The target is prefoldin subunit 6, part of a chaperone that delivers unfolded proteins to the cytosolic chaperonin. Its sequence: MAEAIQKKLHSEMEKYTQMQKDVSKSMSARQKLEAQLTENNIVKEELGLLESTNTVYKLIGPVLVKQDLDEAKATVTKRLEYINGEIQRYETLLKEMEKKSEQHREVLSSLQQEYQRAQGLTVGKV

The site combines a beta hairpin with the helices beside it. The binder is a 123-residue nanobody, starting as: DVQLVESGGGLVQPGGSLRLSCAASGRISSNYLLGWFRQAPGKEREFIGAISVSDGTTYYALSEYGRFTISRDNSKNTLYLQMNSLRPEDTAVYYCAALRLFLGGSLAAVAYWGQGTLVTVSS

Co-folded model of the target and the binder:
């Protein structure tokens, strides 16, 4: 009885620990995307200051290739749309992870109380 | 601001060589490339090559191979274009330029132009 509860408690603790690692990774990924959003918004504004007579170049390895200004603006706009979509996806994912983390905390609390009862110990919380 | 002054243009025979110089002055920050362009009569200005101020990395136009070499003397703030095996179709006004790298380093735009120096390749 106490041994079975202890195995369950270890299993749930392992799941909770993995959840915390996944949350941390997702928060870090979102933070990197937010930095990319800031950088690409600056690029979009810099491109917006150029006139049709200005020439833009794309760096591809050891080569510079002439880039049409309207195409450069469109590329940055599409990149911003992708980044915003990814940020929103991570926001939704993190909200779902928070719900699951709350559920795991409730399960862990219940198992801890059950384990203490199985050992005949008096617990300060009721 | 950046000021760019080209020199070394002139008349040269086919198969000859010429070295162009560009004296750069003013505030040249690490986010610049210094480069060469040319404009032949009746054609659009075309990129030849550039060198990064920050690390000396060279970039060349996709079509450019072997005859032209870009170098820089950092102590003198001077950009060079060595042109070898010149052909009549190399006749153009050659421009020095400063290209500003956008944040992220994948795009650049010309921020400053020199006045140009004429190179004529004629038999």
């Amino acid at each position: 009885m106490a041994e079975a509860i202890q195995k369950k408690l270890h299993s749930e603790m392992e799941k909770y620990t993995q959840m915390q690692k996944d949350v941390s990774k997702s928060m870090s990924a979102r933070q990197k995307l937010e930095a990319q959003l800031t950088e690409n918004n600056i690029v979009k504004e810099e491109l917006g200051l150029l006139e049709s007579t200005n020439t833009v170049y794309k760096l591809i390895g050891p080569v510079l290739v002439k880039q049409d200004l309207d195409e450069a603006k469109a590329t940055v706009t599409k990149r911003l749309e992708y980044i915003n979509g990814e940020i929103q996806r991570y926001e939704t994912l993190l909200k779902e992870m928070e719900k699951k983390s709350e559920q795991h905390r409730e399960v862990l609390s219940s198992l801890q109380q059950e384990y203490q009862r199985a050992q005949g110990l008096t617990v300060g919380k009721v | 601001d950046v000021q760019l002054v080209e020199s070394g243009g002139g008349l040269v025979q086919p198969g000859g060589s010429l070295r162009l110089s560009c004296a750069a002055s003013g505030r040249i920050s690490s986010n610049y490339l210094l480069g060469w362009f040319r404009q032949a009569p009746g054609k659009e200005r075309e990129f030849i090559g550039a060198i990064s101020v920050s690390d000396g990395t060279t970039y060349y136009a996709l079509s450019e191979y072997g005859r032209f070499t870009i170098s820089r003397d950092n102590s003198k703030n001077t950009l060079y274009l060595q042109m070898n095996s010149l052909r009549p179709e190399d006749t153009a006004v050659y421009y020095c330029a400063a290209l500003r790298l956008f944040l992220g380093g994948s795009l650049a735009a010309v921020a400053y132009w020199g006045q140009g120096t004429l190179v004529t390749v004629s038999s």

All structures and outcomes here come from computational prediction, not measurement. Numbering is sequential along each chain.

Initially, binder CDR3 residues S106, A108 and V110 pair backbone to backbone with target L59, Y57 and T55. Binder F37, F47 and Y59 cover the hairpin's hydrophobic face, while binder E44 and R100 form salt bridges with target K66 and E46. Each candidate is built on and compared with the best design so far, the incumbent.

The G105A variant's predicted grip is tighter than before. In CDR3, glycine only grazes target L59, whereas alanine rests its methyl against V43 on the target helix. Binder Y60 gains a backbone hydrogen bond to target L64, although binder L33 and F102 lose packing on target L64 and L47, respectively. G105A is kept.

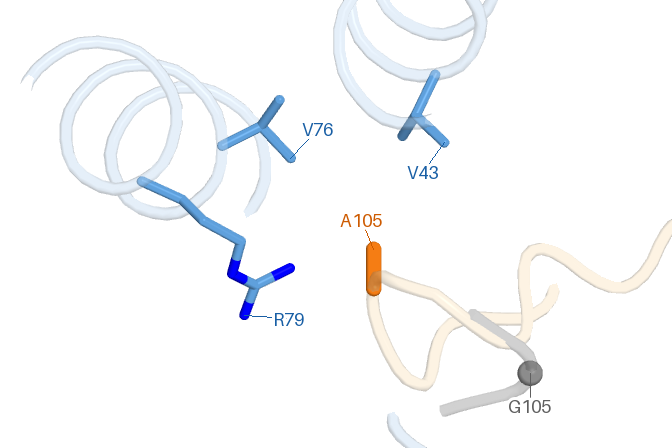
G105A near target V43, V76 and R79, with the old binder overlaid on the new pose, the old residue gray, the new orange and target residues blue. Throughout, dashed lines are the polar contacts of just the one model drawn; only those that persist from model to model count as bonds in the text.

A105S appears detrimental to predicted binding. Serine only brushes target V43 and R79, and binder Y60 loses its new bond. A hydroxyl probably suits the valine surface poorly.

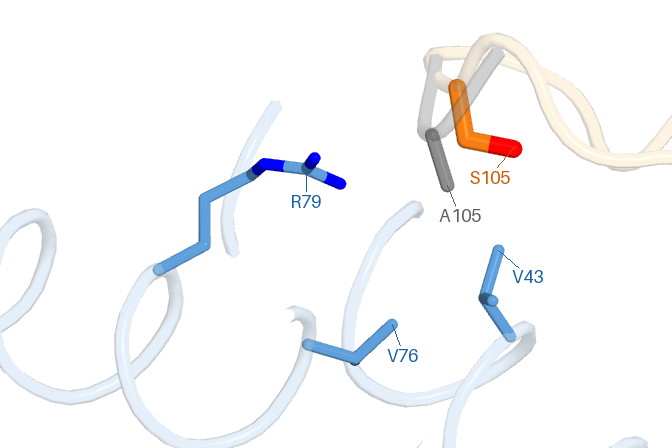
A105S near target V43, V76 and R79.

A105T gives a worse predicted binder. Threonine still lies against target V43, but binder V110 loses its backbone bond to target T55. Perhaps the branched side chain displaces the loop.

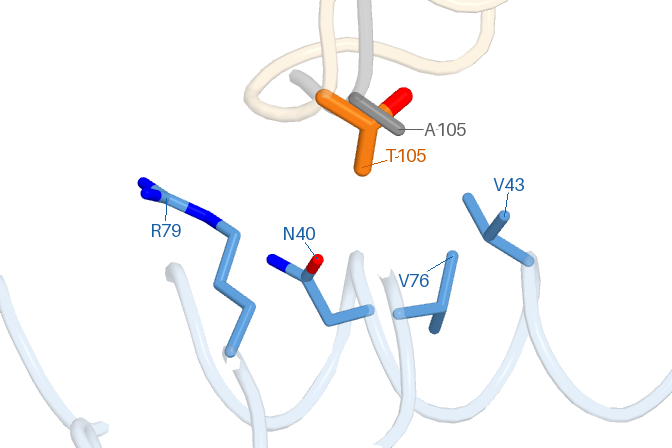
A105T near target N40, V43, V76 and R79.

With L107E, modelled binding suffers greatly. This CDR3 leucine sits against target K58 and A72; with glutamate, no reliable complex emerges. Burying a charge plausibly costs more than the nearby lysine can repay.

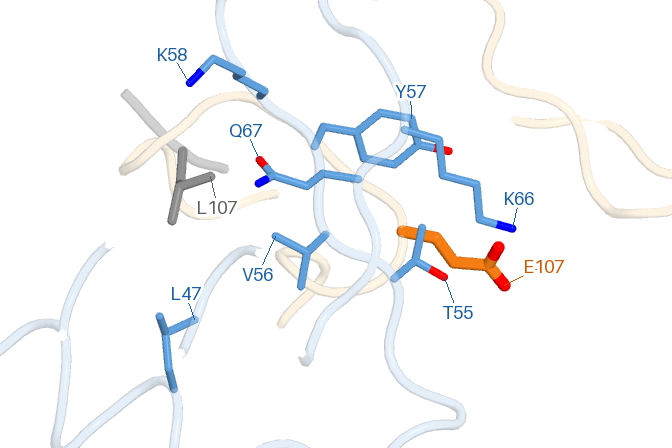
L107E overlaid on the earlier pose, near target V56, Y57, K58 and Q67.

Y59F, placed in the incumbent, leaves predicted binding about where it was. Either ring at this CDR2 position covers target L59, P62 and L64, so the hydroxyl seems dispensable. Tyrosine stays.

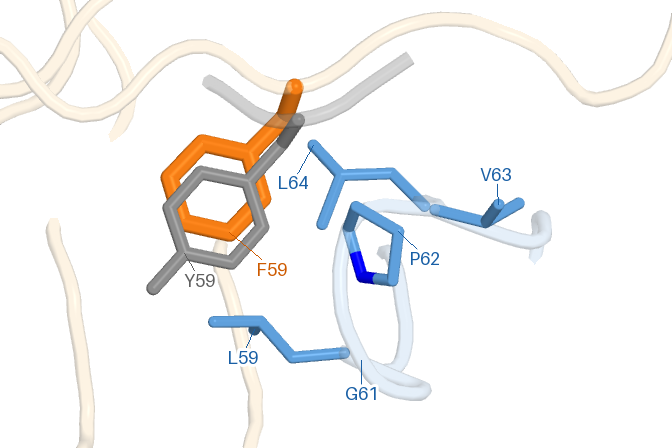
Y59F near target L59, P62 and L64.

The A105D variant's computed grip is looser. Aspartate gives up target V43 and merely skims target L59, while the salt bridge from binder E44 to target K66 disappears. A short, charged side chain seems a poor substitute for the methyl.

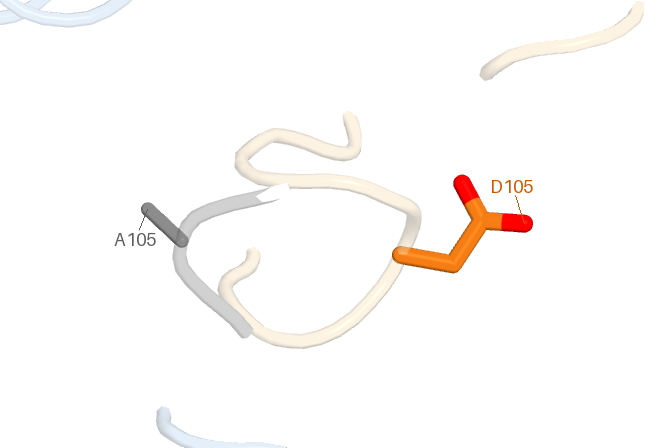
A105D with the old binder overlaid on the new pose and no target residue close enough to draw.

A105E also looks harmful to predicted binding. Glutamate keeps the packing on target V43 and adds a salt bridge to target R79, but binder Y60 loses its bond to target L64. A new charge pair need not improve the whole interface, and alanine remains.

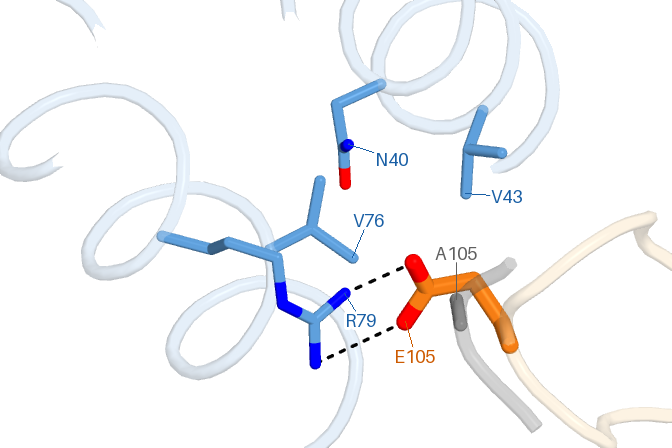
A105E near target N40, V43, V76 and R79.

A109I yields a better predicted binder. The CDR3 alanine hardly reaches target L50, T55 and V56; isoleucine settles against L50, probably burying more hydrophobic surface. Binder F102 and A108 gain packing on target I42 and L64, respectively, and binder G104 gains a backbone hydrogen bond to target E39, though binder L101 leaves target L59. The incumbent becomes G105A/A109I.

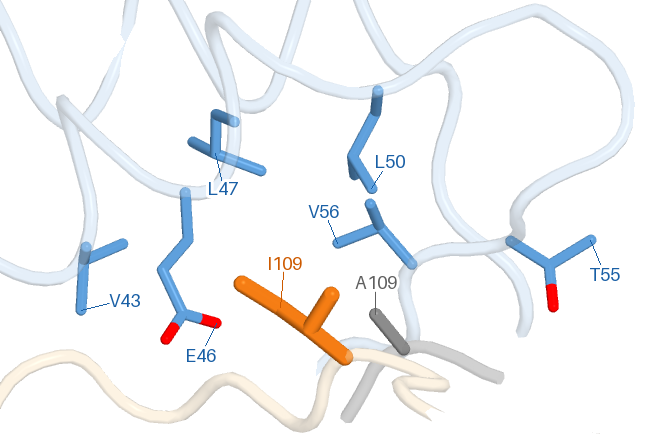
A109I near target E46, L47, L50 and V56.

With A105K/V110Y, expected binding suffers badly. In the incumbent, A105 now only lightly touches target E39, N40, V43 and R79, while binder V110 packs and pairs with target T55. The candidate cannot be placed with confidence, and neither of these bulkier CDR3 residues can be blamed alone.

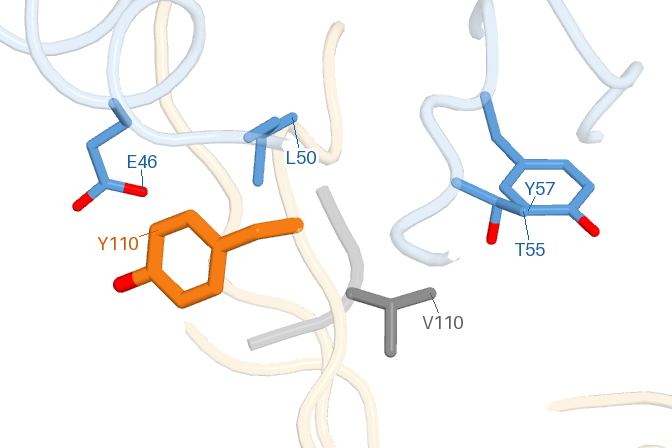
V110Y overlaid on the earlier pose, near target E46, L50, T55 and Y57.

R100Y shifts predicted binding unfavorably. The CDR3 arginine lies against target E46 and forms a salt bridge with it, whereas tyrosine finds no stable contact. Losing the complementary charge is the likely cost.

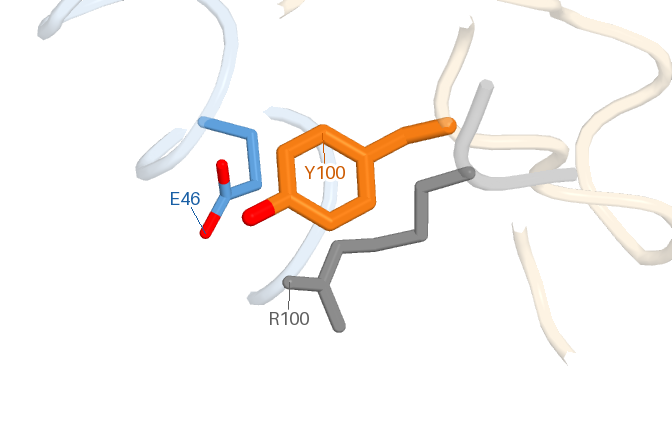
R100Y near target E46.

The T58F/A108Q variant's modelled grip is far looser. Binder T58, in CDR2, only grazes target P62, while binder A108 pairs with target Y57 and rests on target L64. With both enlarged, no dependable pose is found. Crowding is plausible, but either change could be responsible.

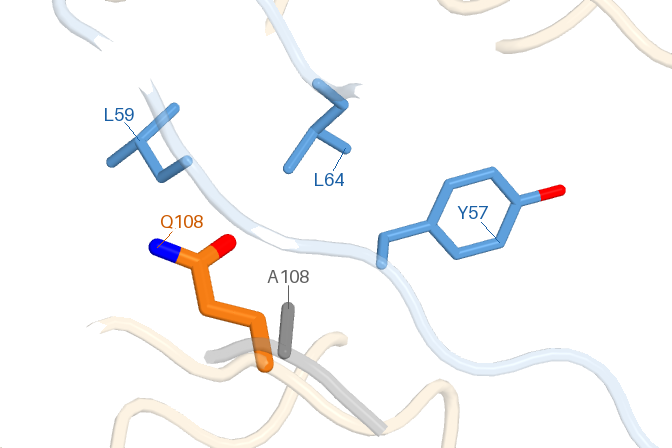
A108Q near target Y57, L59 and L64.

L99R appears severely detrimental to predicted binding. This CDR3 leucine makes only glancing contact with target Y57 and L64, yet arginine leaves no convincing complex. Such light contacts do not explain the size of the loss; a charge beside the hydrophobic face might.

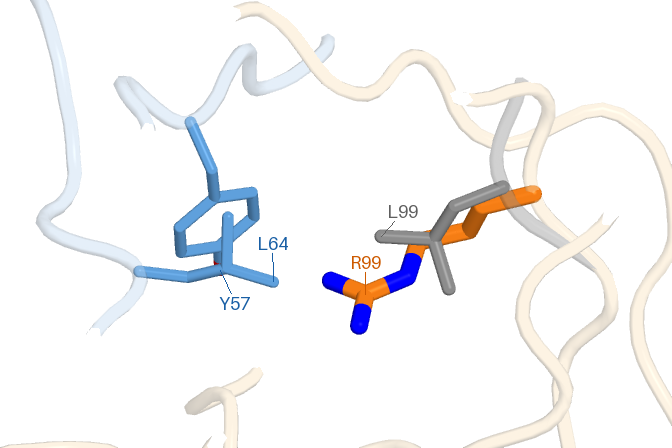
L99R near target Y57 and L64.

V110W makes a worse computed binder. Valine's backbone bond and packing with target T55 dwindle to a faint touch. The large indole may push this end of CDR3 out of its strand pairing.

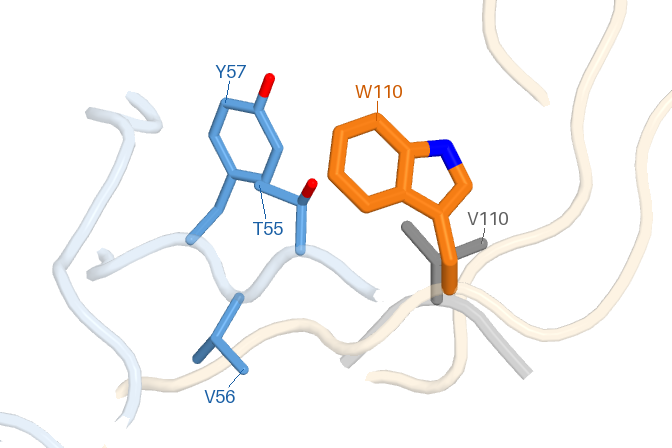
V110W near target T55, V56 and Y57.

With F102Y/L107W, predicted binding improves. Binder Y102 keeps phenylalanine's packing on target E39, I42, V43 and E46 and adds a hydrogen bond to E46. Where leucine rests only on target K58, tryptophan also reaches target V43, V56, Y57, Q67, A72, T75 and V76, spanning strand and helices. Binder A105 gains packing and a backbone bond with target E39, and binder I109 meets target E46. Both changes join the incumbent, their contributions unseparated.

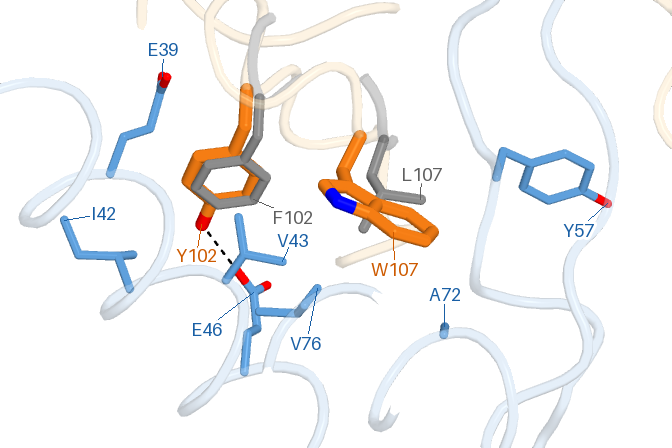
F102Y/L107W near target E39, I42, V43, E46, Y57, A72 and V76.

W107Q, placed in this incumbent, shifts modelled binding unfavorably. Glutamine trades the indole's broad packing for a hydrogen bond to target Q67, and binder A105 leaves target E39 for a backbone bond to target R79. Together with L107E, this suggests a pocket that prefers hydrophobic bulk.

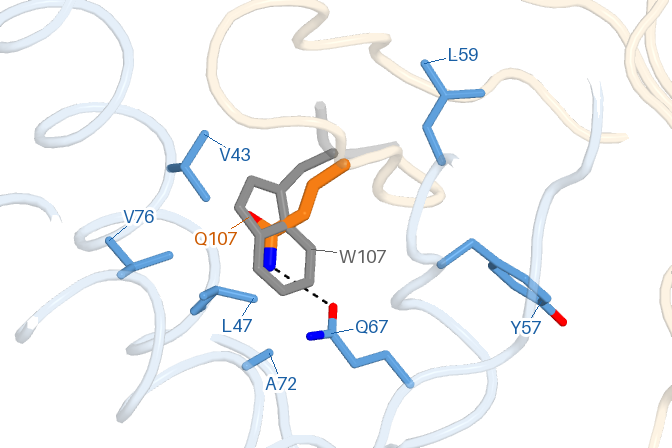
W107Q near target V43, Y57, Q67, A72 and V76.

The T58G/L103K variant's predicted grip is about the same as before. Old and new residues alike stay peripheral, binder position 58 brushing target P62 and position 103 brushing target E39 and L59. Binder R100 loses its packing on target E46 but keeps the salt bridge. Neither change is retained.

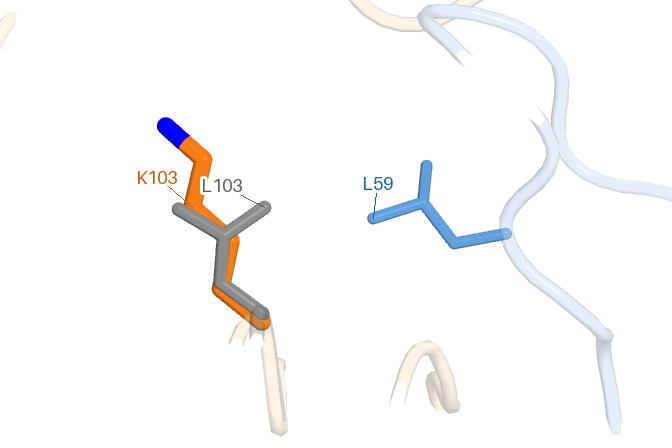
L103K near target L59.

A108V appears inconsequential for computed binding. Valine preserves alanine's backbone bond to target Y57 and its contact with target L64, so a little extra bulk seems to fit without helping. Alanine stays.

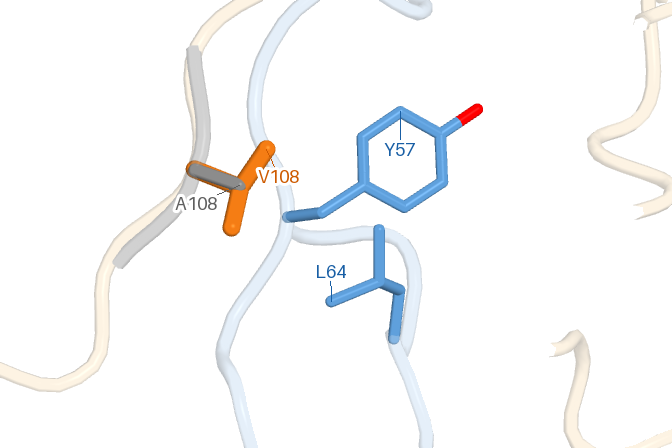
A108V near target Y57 and L64.

G104H brings no appreciable change in predicted binding. Histidine keeps this CDR3 glycine's backbone bond to target E39 and adds packing on target A35, Q36 and E39. Binder L103 and S106 gain backbone bonds to target E39 and K58, respectively, and binder A105 meets target N40, while binder R100 loses packing on target E46. The contacts do not explain why these gains bring no benefit, and glycine stays.

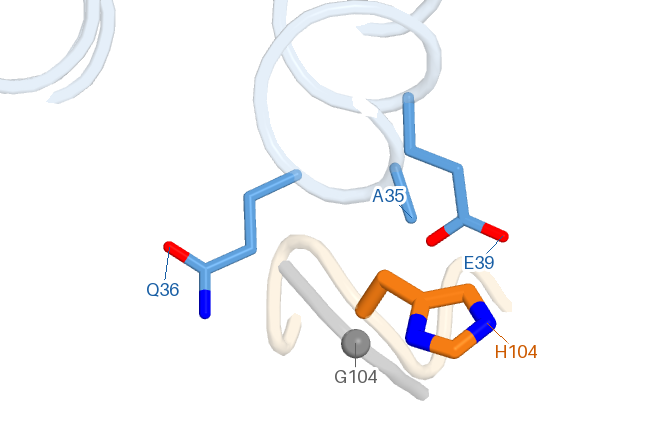
G104H near target A35, Q36 and E39.

The best design is F102Y/G105A/L107W/A109I. It is predicted to bind far better than the start, with moderate confidence in the modelled interface. Its sequence: DVQLVESGGGLVQPGGSLRLSCAASGRISSNYLLGWFRQAPGKEREFIGAISVSDGTTYYALSEYGRFTISRDNSKNTLYLQMNSLRPEDTAVYYCAALRLYLGASWAIVAYWGQGTLVTVSS

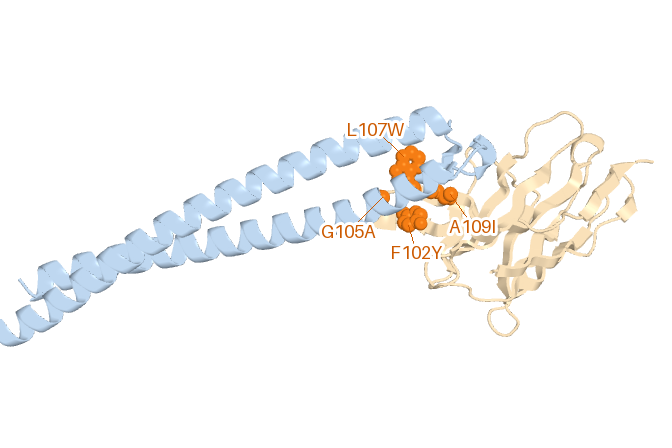
The final complex, with the target pale blue, the binder pale orange and side chains that differ from the start as orange spheres.

For this target, the predictions favor a CDR3 that extends the hairpin, with binder positions 106, 108 and 110 pairing with target L59, Y57 and T55. Aromatic rings at binder 37, 47 and 59 cover the hairpin's face, and binder Y60 adds backbone bonds to target P62 and L64.

Around that scaffold, they favor a large hydrophobic residue at binder 107, isoleucine at 109 to reach target L50, and arginine at 100 opposite target E46. Binder 102 carries an aromatic ring along the helix, and 105 does best with alanine, while 108 accepts alanine or valine.

The predictions argue against polar or charged side chains at binder 105 and 107, arginine at 99 and a bulky aromatic at 110. They favor filling hydrophobic space while preserving backbone pairing; an extra salt bridge or more contacts at the rim are not enough on their own.